The target is chemotaxis protein CheY from the Asgard group: MATIFIIDDEETIQFLYKEGLSLEGHKIIGTAHNGSKAIEDINKLKKYPDIIILDHRMPIKNGLDTLKEMKEYKIMSKSKILFITADPTVREEASKLGVTSFIQKPFSIIKLGKMITEIAN

The starting binder is a nanobody, numbered sequentially: DVQLVESGGGLVQAGGSLRLSCAASGFTFSNYIMYWGRQAPGKGREWVSGISPNSGYTAYASSVKGRFTISRDNAKNTLYLQMNNLKPEDTALYYCARLDIRLFRFDLNYIDHWGQGTQVTVSS

Predicted structure:
Amino acid sequence: MATIFIIDDEETIQFLYKEGLSLEGHKIIGTAHNGSKAIEDINKLKKYPDIIILDHRMPIKNGLDTLKEMKEYKIMSKSKILFITADPTVREEASKLGVTSFIQKPFSIIKLGKMITEIAN
Amino acid sequence: DVQLVESGGGLVQAGGSLRLSCAASGFTFSNYIMYWGRQAPGKGREWVSGISPNSGYTAYASSVKGRFTISRDNAKNTLYLQMNNLKPEDTALYYCARLDIRLFRFDLNYIDHWGQGTQVTVSS
């Protein structure tokens, strides 16, 4: 089972991740509404999350810009990134930045939970 | 059969309050995540607030957080939305929804049961 940090600007969406991933035995250890706050909060944790769920479309700093900064702070060497978007056009750039998986909406939260279990082993 | 019946809407002045209710029947209400959604004229549907089966967690859209409070009474199979400090932009058809997280795909087309809705109109 994995520890998860969620980066999504919609509290009502963060709630769904928490409910669905908890059913699959995972633990949400933090959330942030934007990439800048997320990086700040993750760097203050005593242990990095196993998984970071990152939405592309966010205010202040979008998902791709957040990935670039995470790479600079070496967060990607310590946490695996699941990049989530409705926009397939960003797949190639996200892949070049080193995301563990690119996930296009719509998707099943149950299937995502099982993928996280496999990735975290 | 699953039924969700909203009530408590109406016309209210800006700054006023309303309390919406959603009466549920035909399923084990206490087992489900419940949401309030709304749809303003000429706009798409948006989520307003959600609540876990045991009321342990609640969530709010940023546009209503601090003003609206979701609650549920599992003994009465009823979902509530207390709306305070109402604004003209809160004018919409408000509906409740039952969400089965195992079937949901982050797409409103996967919500299998919606209420008919109750109209809230906020005058300036």

Every structure and binding outcome here comes from computation, not experiment.

## Mutant 1

Do I51F, I101W and F106L together hurt the nanobody's binding?

Yes, predicted binding falls sharply. In the starting design, binder I101 rests against target L16, G20 and I109, while binder F106 nestles among target I13, L16, Y17, F107 and I109. Binder I51 only grazes target F15. The mutant cannot be placed reliably, but enlarging one side chain and shrinking another may spoil the fit to this hydrophobic patch.

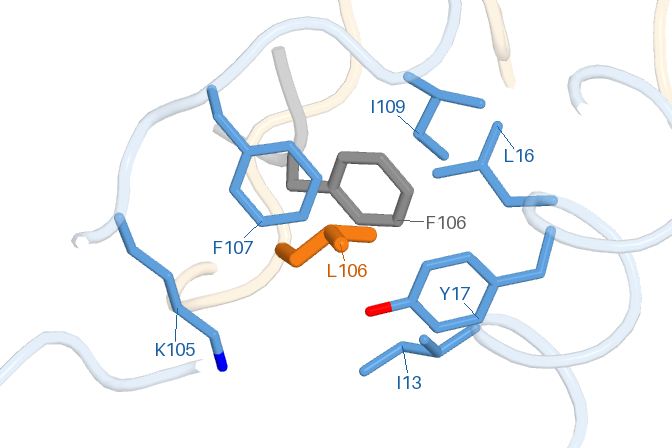
F106L near target I13, L16, Y17, F107 and I109, with the old side chain gray, the new one orange and target residues blue. Here and below, any dashes link polar atoms that lie close in one sampled model; the text counts only contacts that most of the models share.

## Mutant 2

True or false: G50E with P53L would boost affinity for CheY.

False; predicted affinity drops steeply. These CDR2 positions originally just brush target F15 and E19, respectively. No dependable pose emerges, though glutamate may crowd a charge against the aromatic ring, and losing proline may loosen the loop.

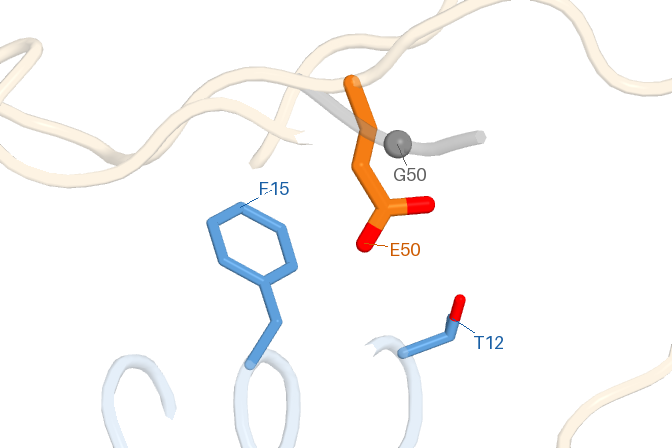
G50E beside target T12 and F15.

## Mutant 3

Do I33L, G50S and S52D make the binder stickier?

No, it is predicted to be far less sticky. Binder I33 lies against target F15 and E19, with binder S52 and, marginally, G50 also meeting F15. The new arrangement is uncertain, but aspartate plausibly suits neither that ring nor the nearby acid.

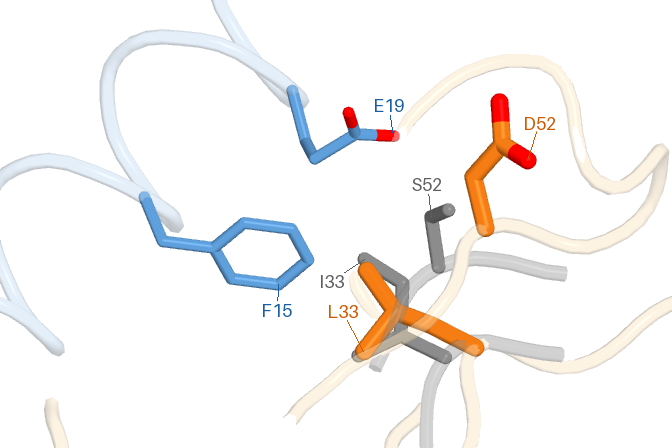
I33L and S52D with target F15 and E19.

## Mutant 4

With S52F, L99I and F106V, would the complex be more or less stable?

Less stable, by prediction. Originally, binder S52 touches target F15, L99 touches target L16, and F106 spans the hydrophobic patch. Valine may be too short to replace that ring, although no trustworthy structure confirms this.

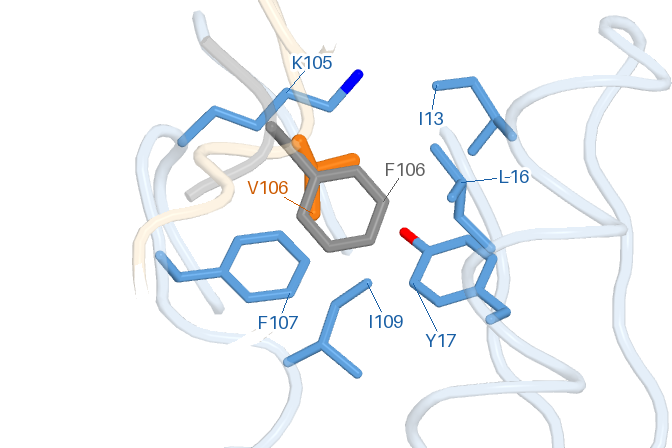
F106V among target I13, L16, Y17, F107 and I109.

## Mutant 5

Do S52F, Y57W and I101M hurt binding?

Yes, modelled binding is much weaker. Binder S52 and Y57 both contact target F15, so two larger aromatics could crowd it. Flexible methionine might also fit target L16, G20 and I109 less snugly than isoleucine. Without a reliable pose, both ideas remain conjecture.

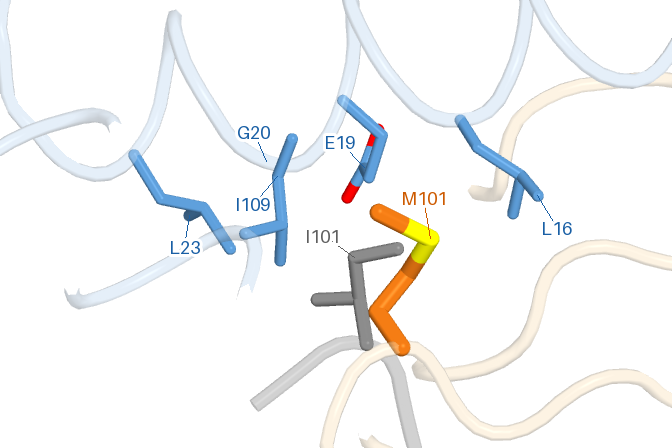
I101M near target L16, G20 and I109.

## Mutant 6

True or false: I101R, R102L and F106Y would raise affinity.

False; computed affinity goes far down, and the binder's placement is doubtful. The mutations put a charge where binder I101 meets nonpolar residues, replace the arginine lying against target I110, and add a hydroxyl to binder F106. Burying the new polar groups may be costly.

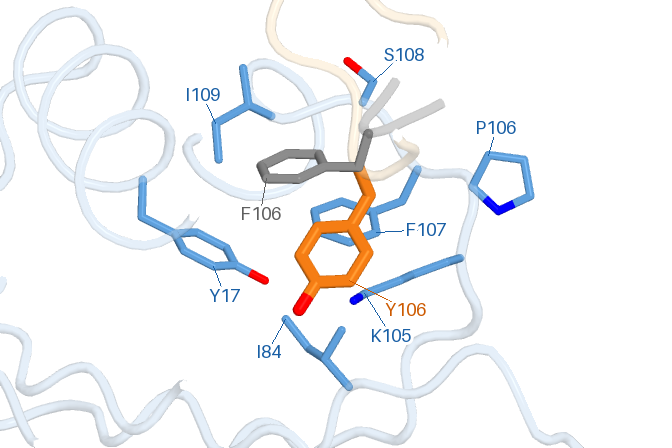
F106Y, with the mutant laid onto the earlier design's pose, near target Y17, I84, F107 and I109.

## Mutant 7

Do G50I, L99V and R105Y make the nanobody stickier?

No, it is expected to be less sticky. Binder I50 now presses on target F15, but V99 hardly reaches target L16. Binder Y105 covers target P106, F107 and S108 without arginine's backbone hydrogen bond to F107.

The pose shifts, adding contacts through binder F104 and Y110 while separating binder A59 from target T12 and F15 and breaking binder Y60's backbone hydrogen bond to target E11. The losses seem to outweigh the gains, and the starting sequence remains the working design.

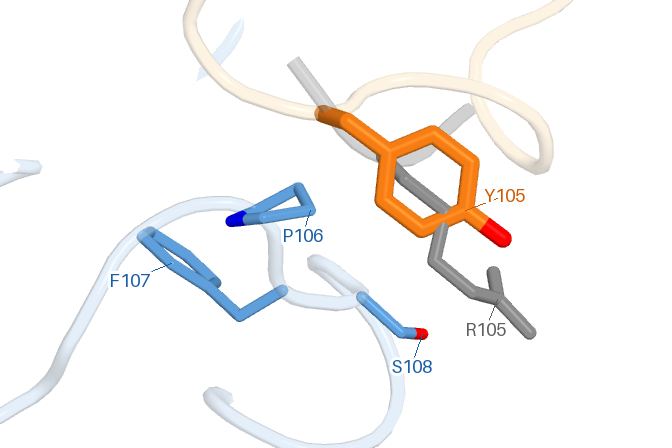
R105Y beside target P106, F107 and S108.

## Mutant 8

If Y57D and R105T went in, would the complex be more or less stable?

More stable, the prediction says. Binder Y57 leans on target F15 and K18; aspartate keeps the F15 contact and forms a salt bridge with K18, which may outweigh repulsion from nearby target E19. Binder T105 trades target S108 for P106 while retaining its packing and backbone hydrogen bond with target F107. Neither mutation is tested alone, and both enter the working design.

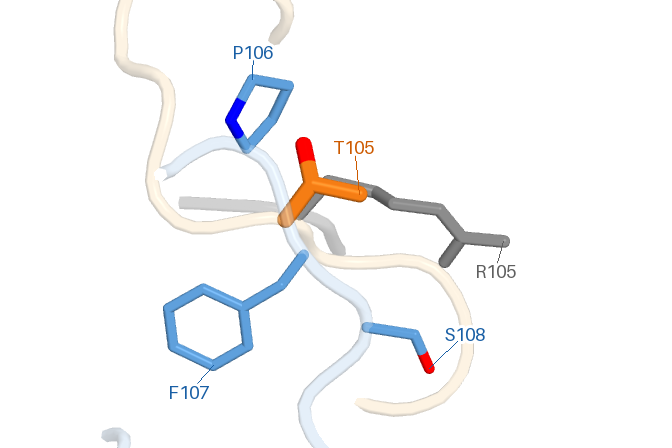
R105T beside target P106, F107 and S108.

## Mutant 9

Do N54D, S55G and D107G hurt binding?

No, they help predicted binding, and all are kept. Binder positions 54 and 55 have no lasting target contact before or after, and G107 only skims target K105 and P106. Nearby, the backbone hydrogen bond to target F107 passes from binder T105 to F106, and binder L108 settles against target P106. Glycine may let CDR3 adjust, though the CDR2 mutations could also contribute.

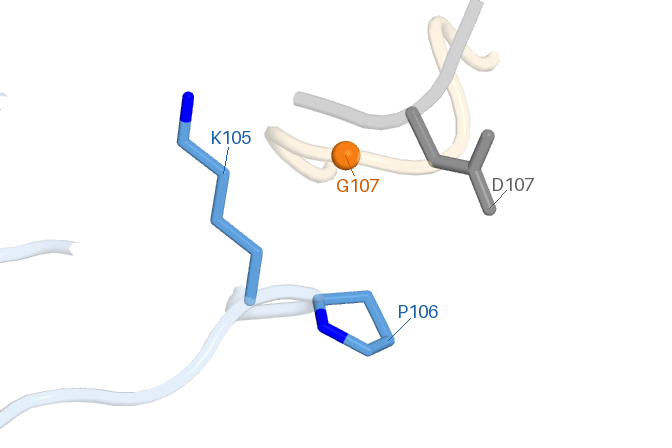
D107G near target K105 and P106.

## Mutant 10

True or false: A59K, I101K and F104W would boost affinity.

False; predicted affinity plunges, with no credible pose. In the working design, binder A59 fits against target E11, T12 and F15, while binder I101 and F104 both touch target L16. The lysines could in principle pair with target E11 and E19, but these sites may need compact or nonpolar side chains. Tryptophan may add crowding.

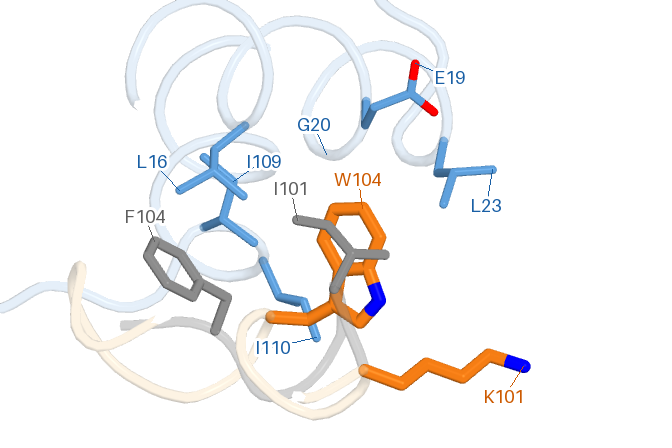
F104W and I101K near target L16, E19, G20 and I109.

## Mutant 11

Do Y35Q, I101W and T105H make the binder stickier?

No, it is far less sticky in the prediction. Binder Y35 normally contacts target T12, F15 and L16 and hydrogen-bonds to the T12 backbone, while binder T105 meets target P106 and F107. The new contacts are unresolved. I101W also appears in mutant 1, making its bulk a suspect, though it is never isolated.

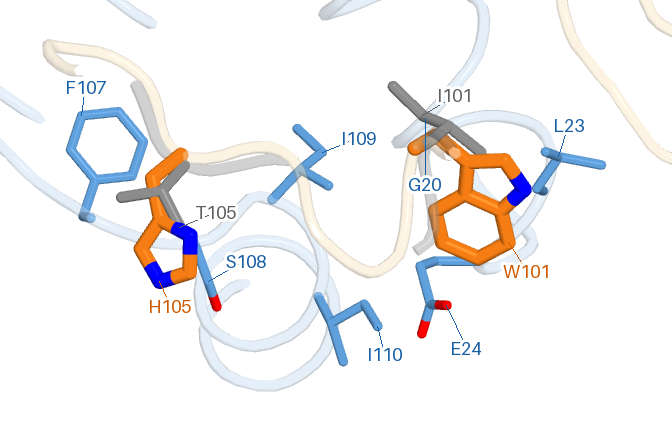
I101W and T105H near target G20, L23, F107 and I109.

## Mutant 12

Would L108G, Y110S and I111K leave the complex more or less stable?

More stable, as modelled, so they join the working design. Binder G108 gives up most of leucine's contact with target P106, and binder positions 110 and 111 never steadily engage CheY in either design. Binder K65 gains packing against target E11, but binder Y35 loses its hydrogen bond and its contacts with target T12 and F15. These contacts do not explain the improvement.

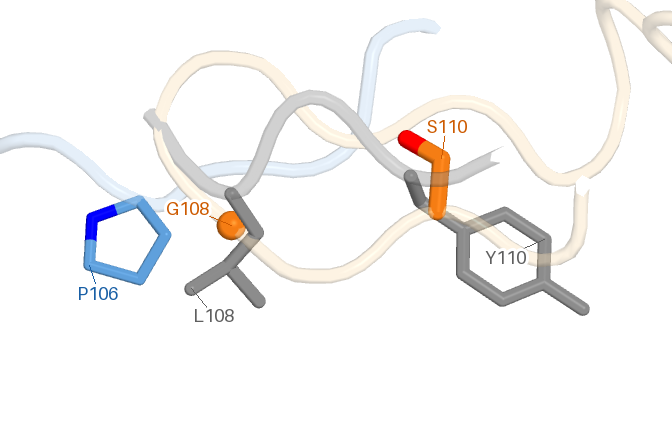
L108G and Y110S with target P106.

## Mutant 13

Do L99F and F104L hurt binding?

Yes, predicted binding suffers greatly, and they are dropped. Binder F99 meets target L16 more fully than leucine does. Binder L104 preserves the L16 contact and the backbone hydrogen bond to target I109, and adds packing against I109. Nothing here accounts for the decline, which shows that extra contacts need not mean a better fit.

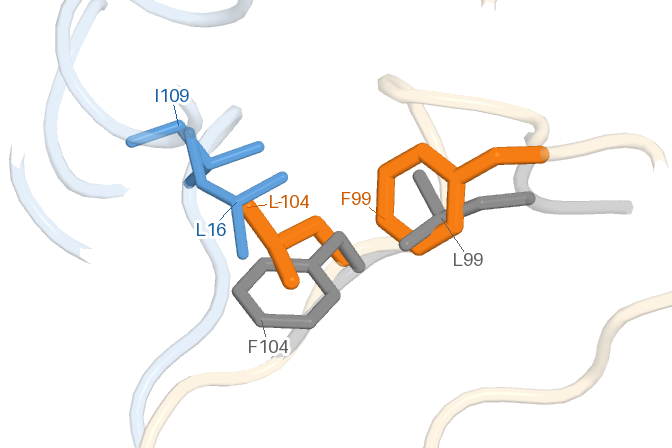
F104L and L99F with target L16 and I109.

## Mutant 14

True or false: G55T with T105P would increase affinity.

False; expected affinity is much lower. Binder position 55 still lacks a steady partner, while proline loses threonine's contact with target F107 and scarcely reaches P106. Binder I101 and R102 lose target E19 and L23, respectively, and binder F104 loses its backbone hydrogen bond to target I109. Proline's rigid ring may distort CDR3, though G55T cannot be excluded.

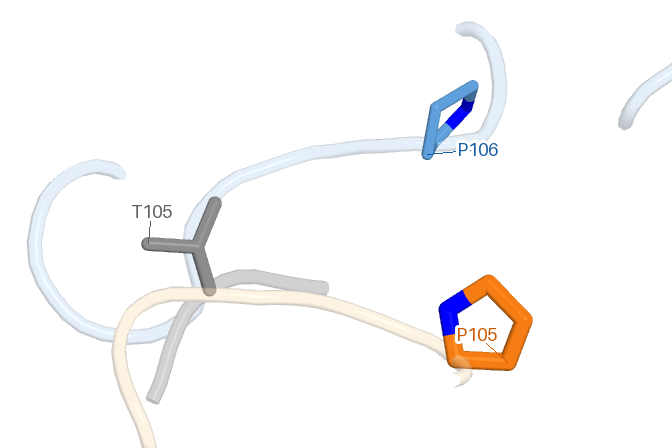
T105P near target P106, with the old binder laid onto the new pose.

## Mutant 15

Do I33T, T58W and G107Q make the nanobody stickier?

No, it is computed to be much less sticky, so the working design stands. Binder T33 keeps target F15 but exchanges packing on target E19 for a hydrogen bond. Binder W58 and Q107 make only glancing contacts. Target L23 passes from binder R102 to I101, and binder F104 gains packing on target I109. Lost hydrophobic surface or loop flexibility might matter, but the contacts give no clear cause.

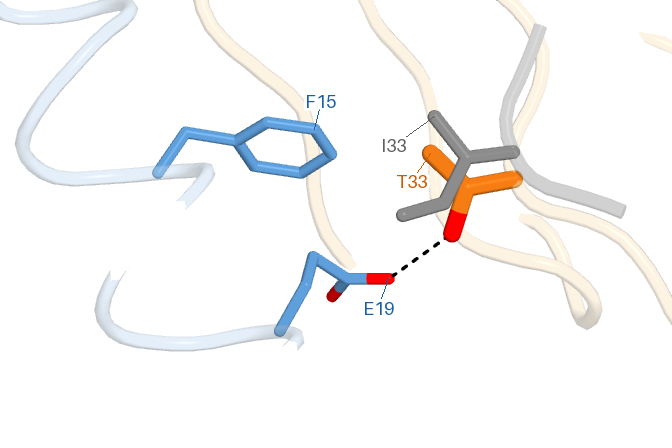
I33T beside target F15 and E19.

## What CheY wants from a binder

The best design carries Y57D, R105T, N54D, S55G, D107G, L108G, Y110S and I111K. It has a confidently modelled interface and is predicted to bind far better than the start.

Its sequence is: DVQLVESGGGLVQAGGSLRLSCAASGFTFSNYIMYWGRQAPGKGREWVSGISPDGGDTAYASSVKGRFTISRDNAKNTLYLQMNNLKPEDTALYYCARLDIRLFTFGGNSKDHWGQGTQVTVSS

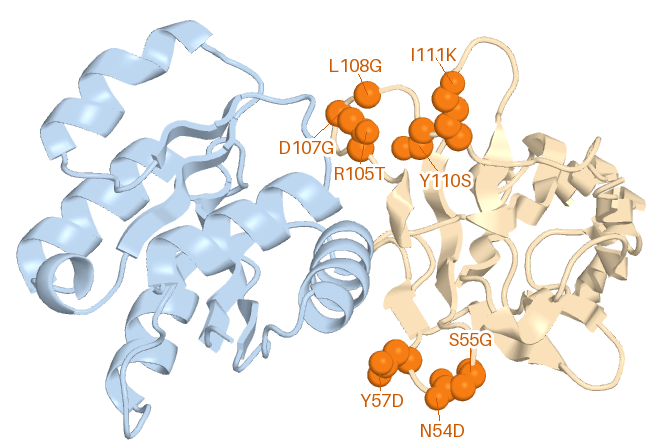
The final complex, with the target pale blue, the binder pale orange and side chains that differ from the start as orange spheres.

The predictions favor keeping binder I101, F104 and F106, a branched aliphatic and two phenyl rings, on the hydrophobic patch around target L16 and I109. Backbone hydrogen bonds join binder F104 to target I109 and binder F106 to target F107. Around them, the favored CDR3 has R102 against target L23 and I110, a compact T105, and glycines at 107 and 108.

Along the target helix, the predictions favor nonpolar binder I33 and small A59 beside target F15, with binder W47 against target T12 and L16. Charges complement this packing: binder D57 pairs with target K18, and binder K65 with target E11, which also hydrogen-bonds to the backbone of binder Y60.

They disfavor bulky or charged replacements at binder 101, swapping either of those phenylalanines, proline at 105, and larger residues at 50 and 52. Because every mutation comes in a group, these preferences are inferred from combinations.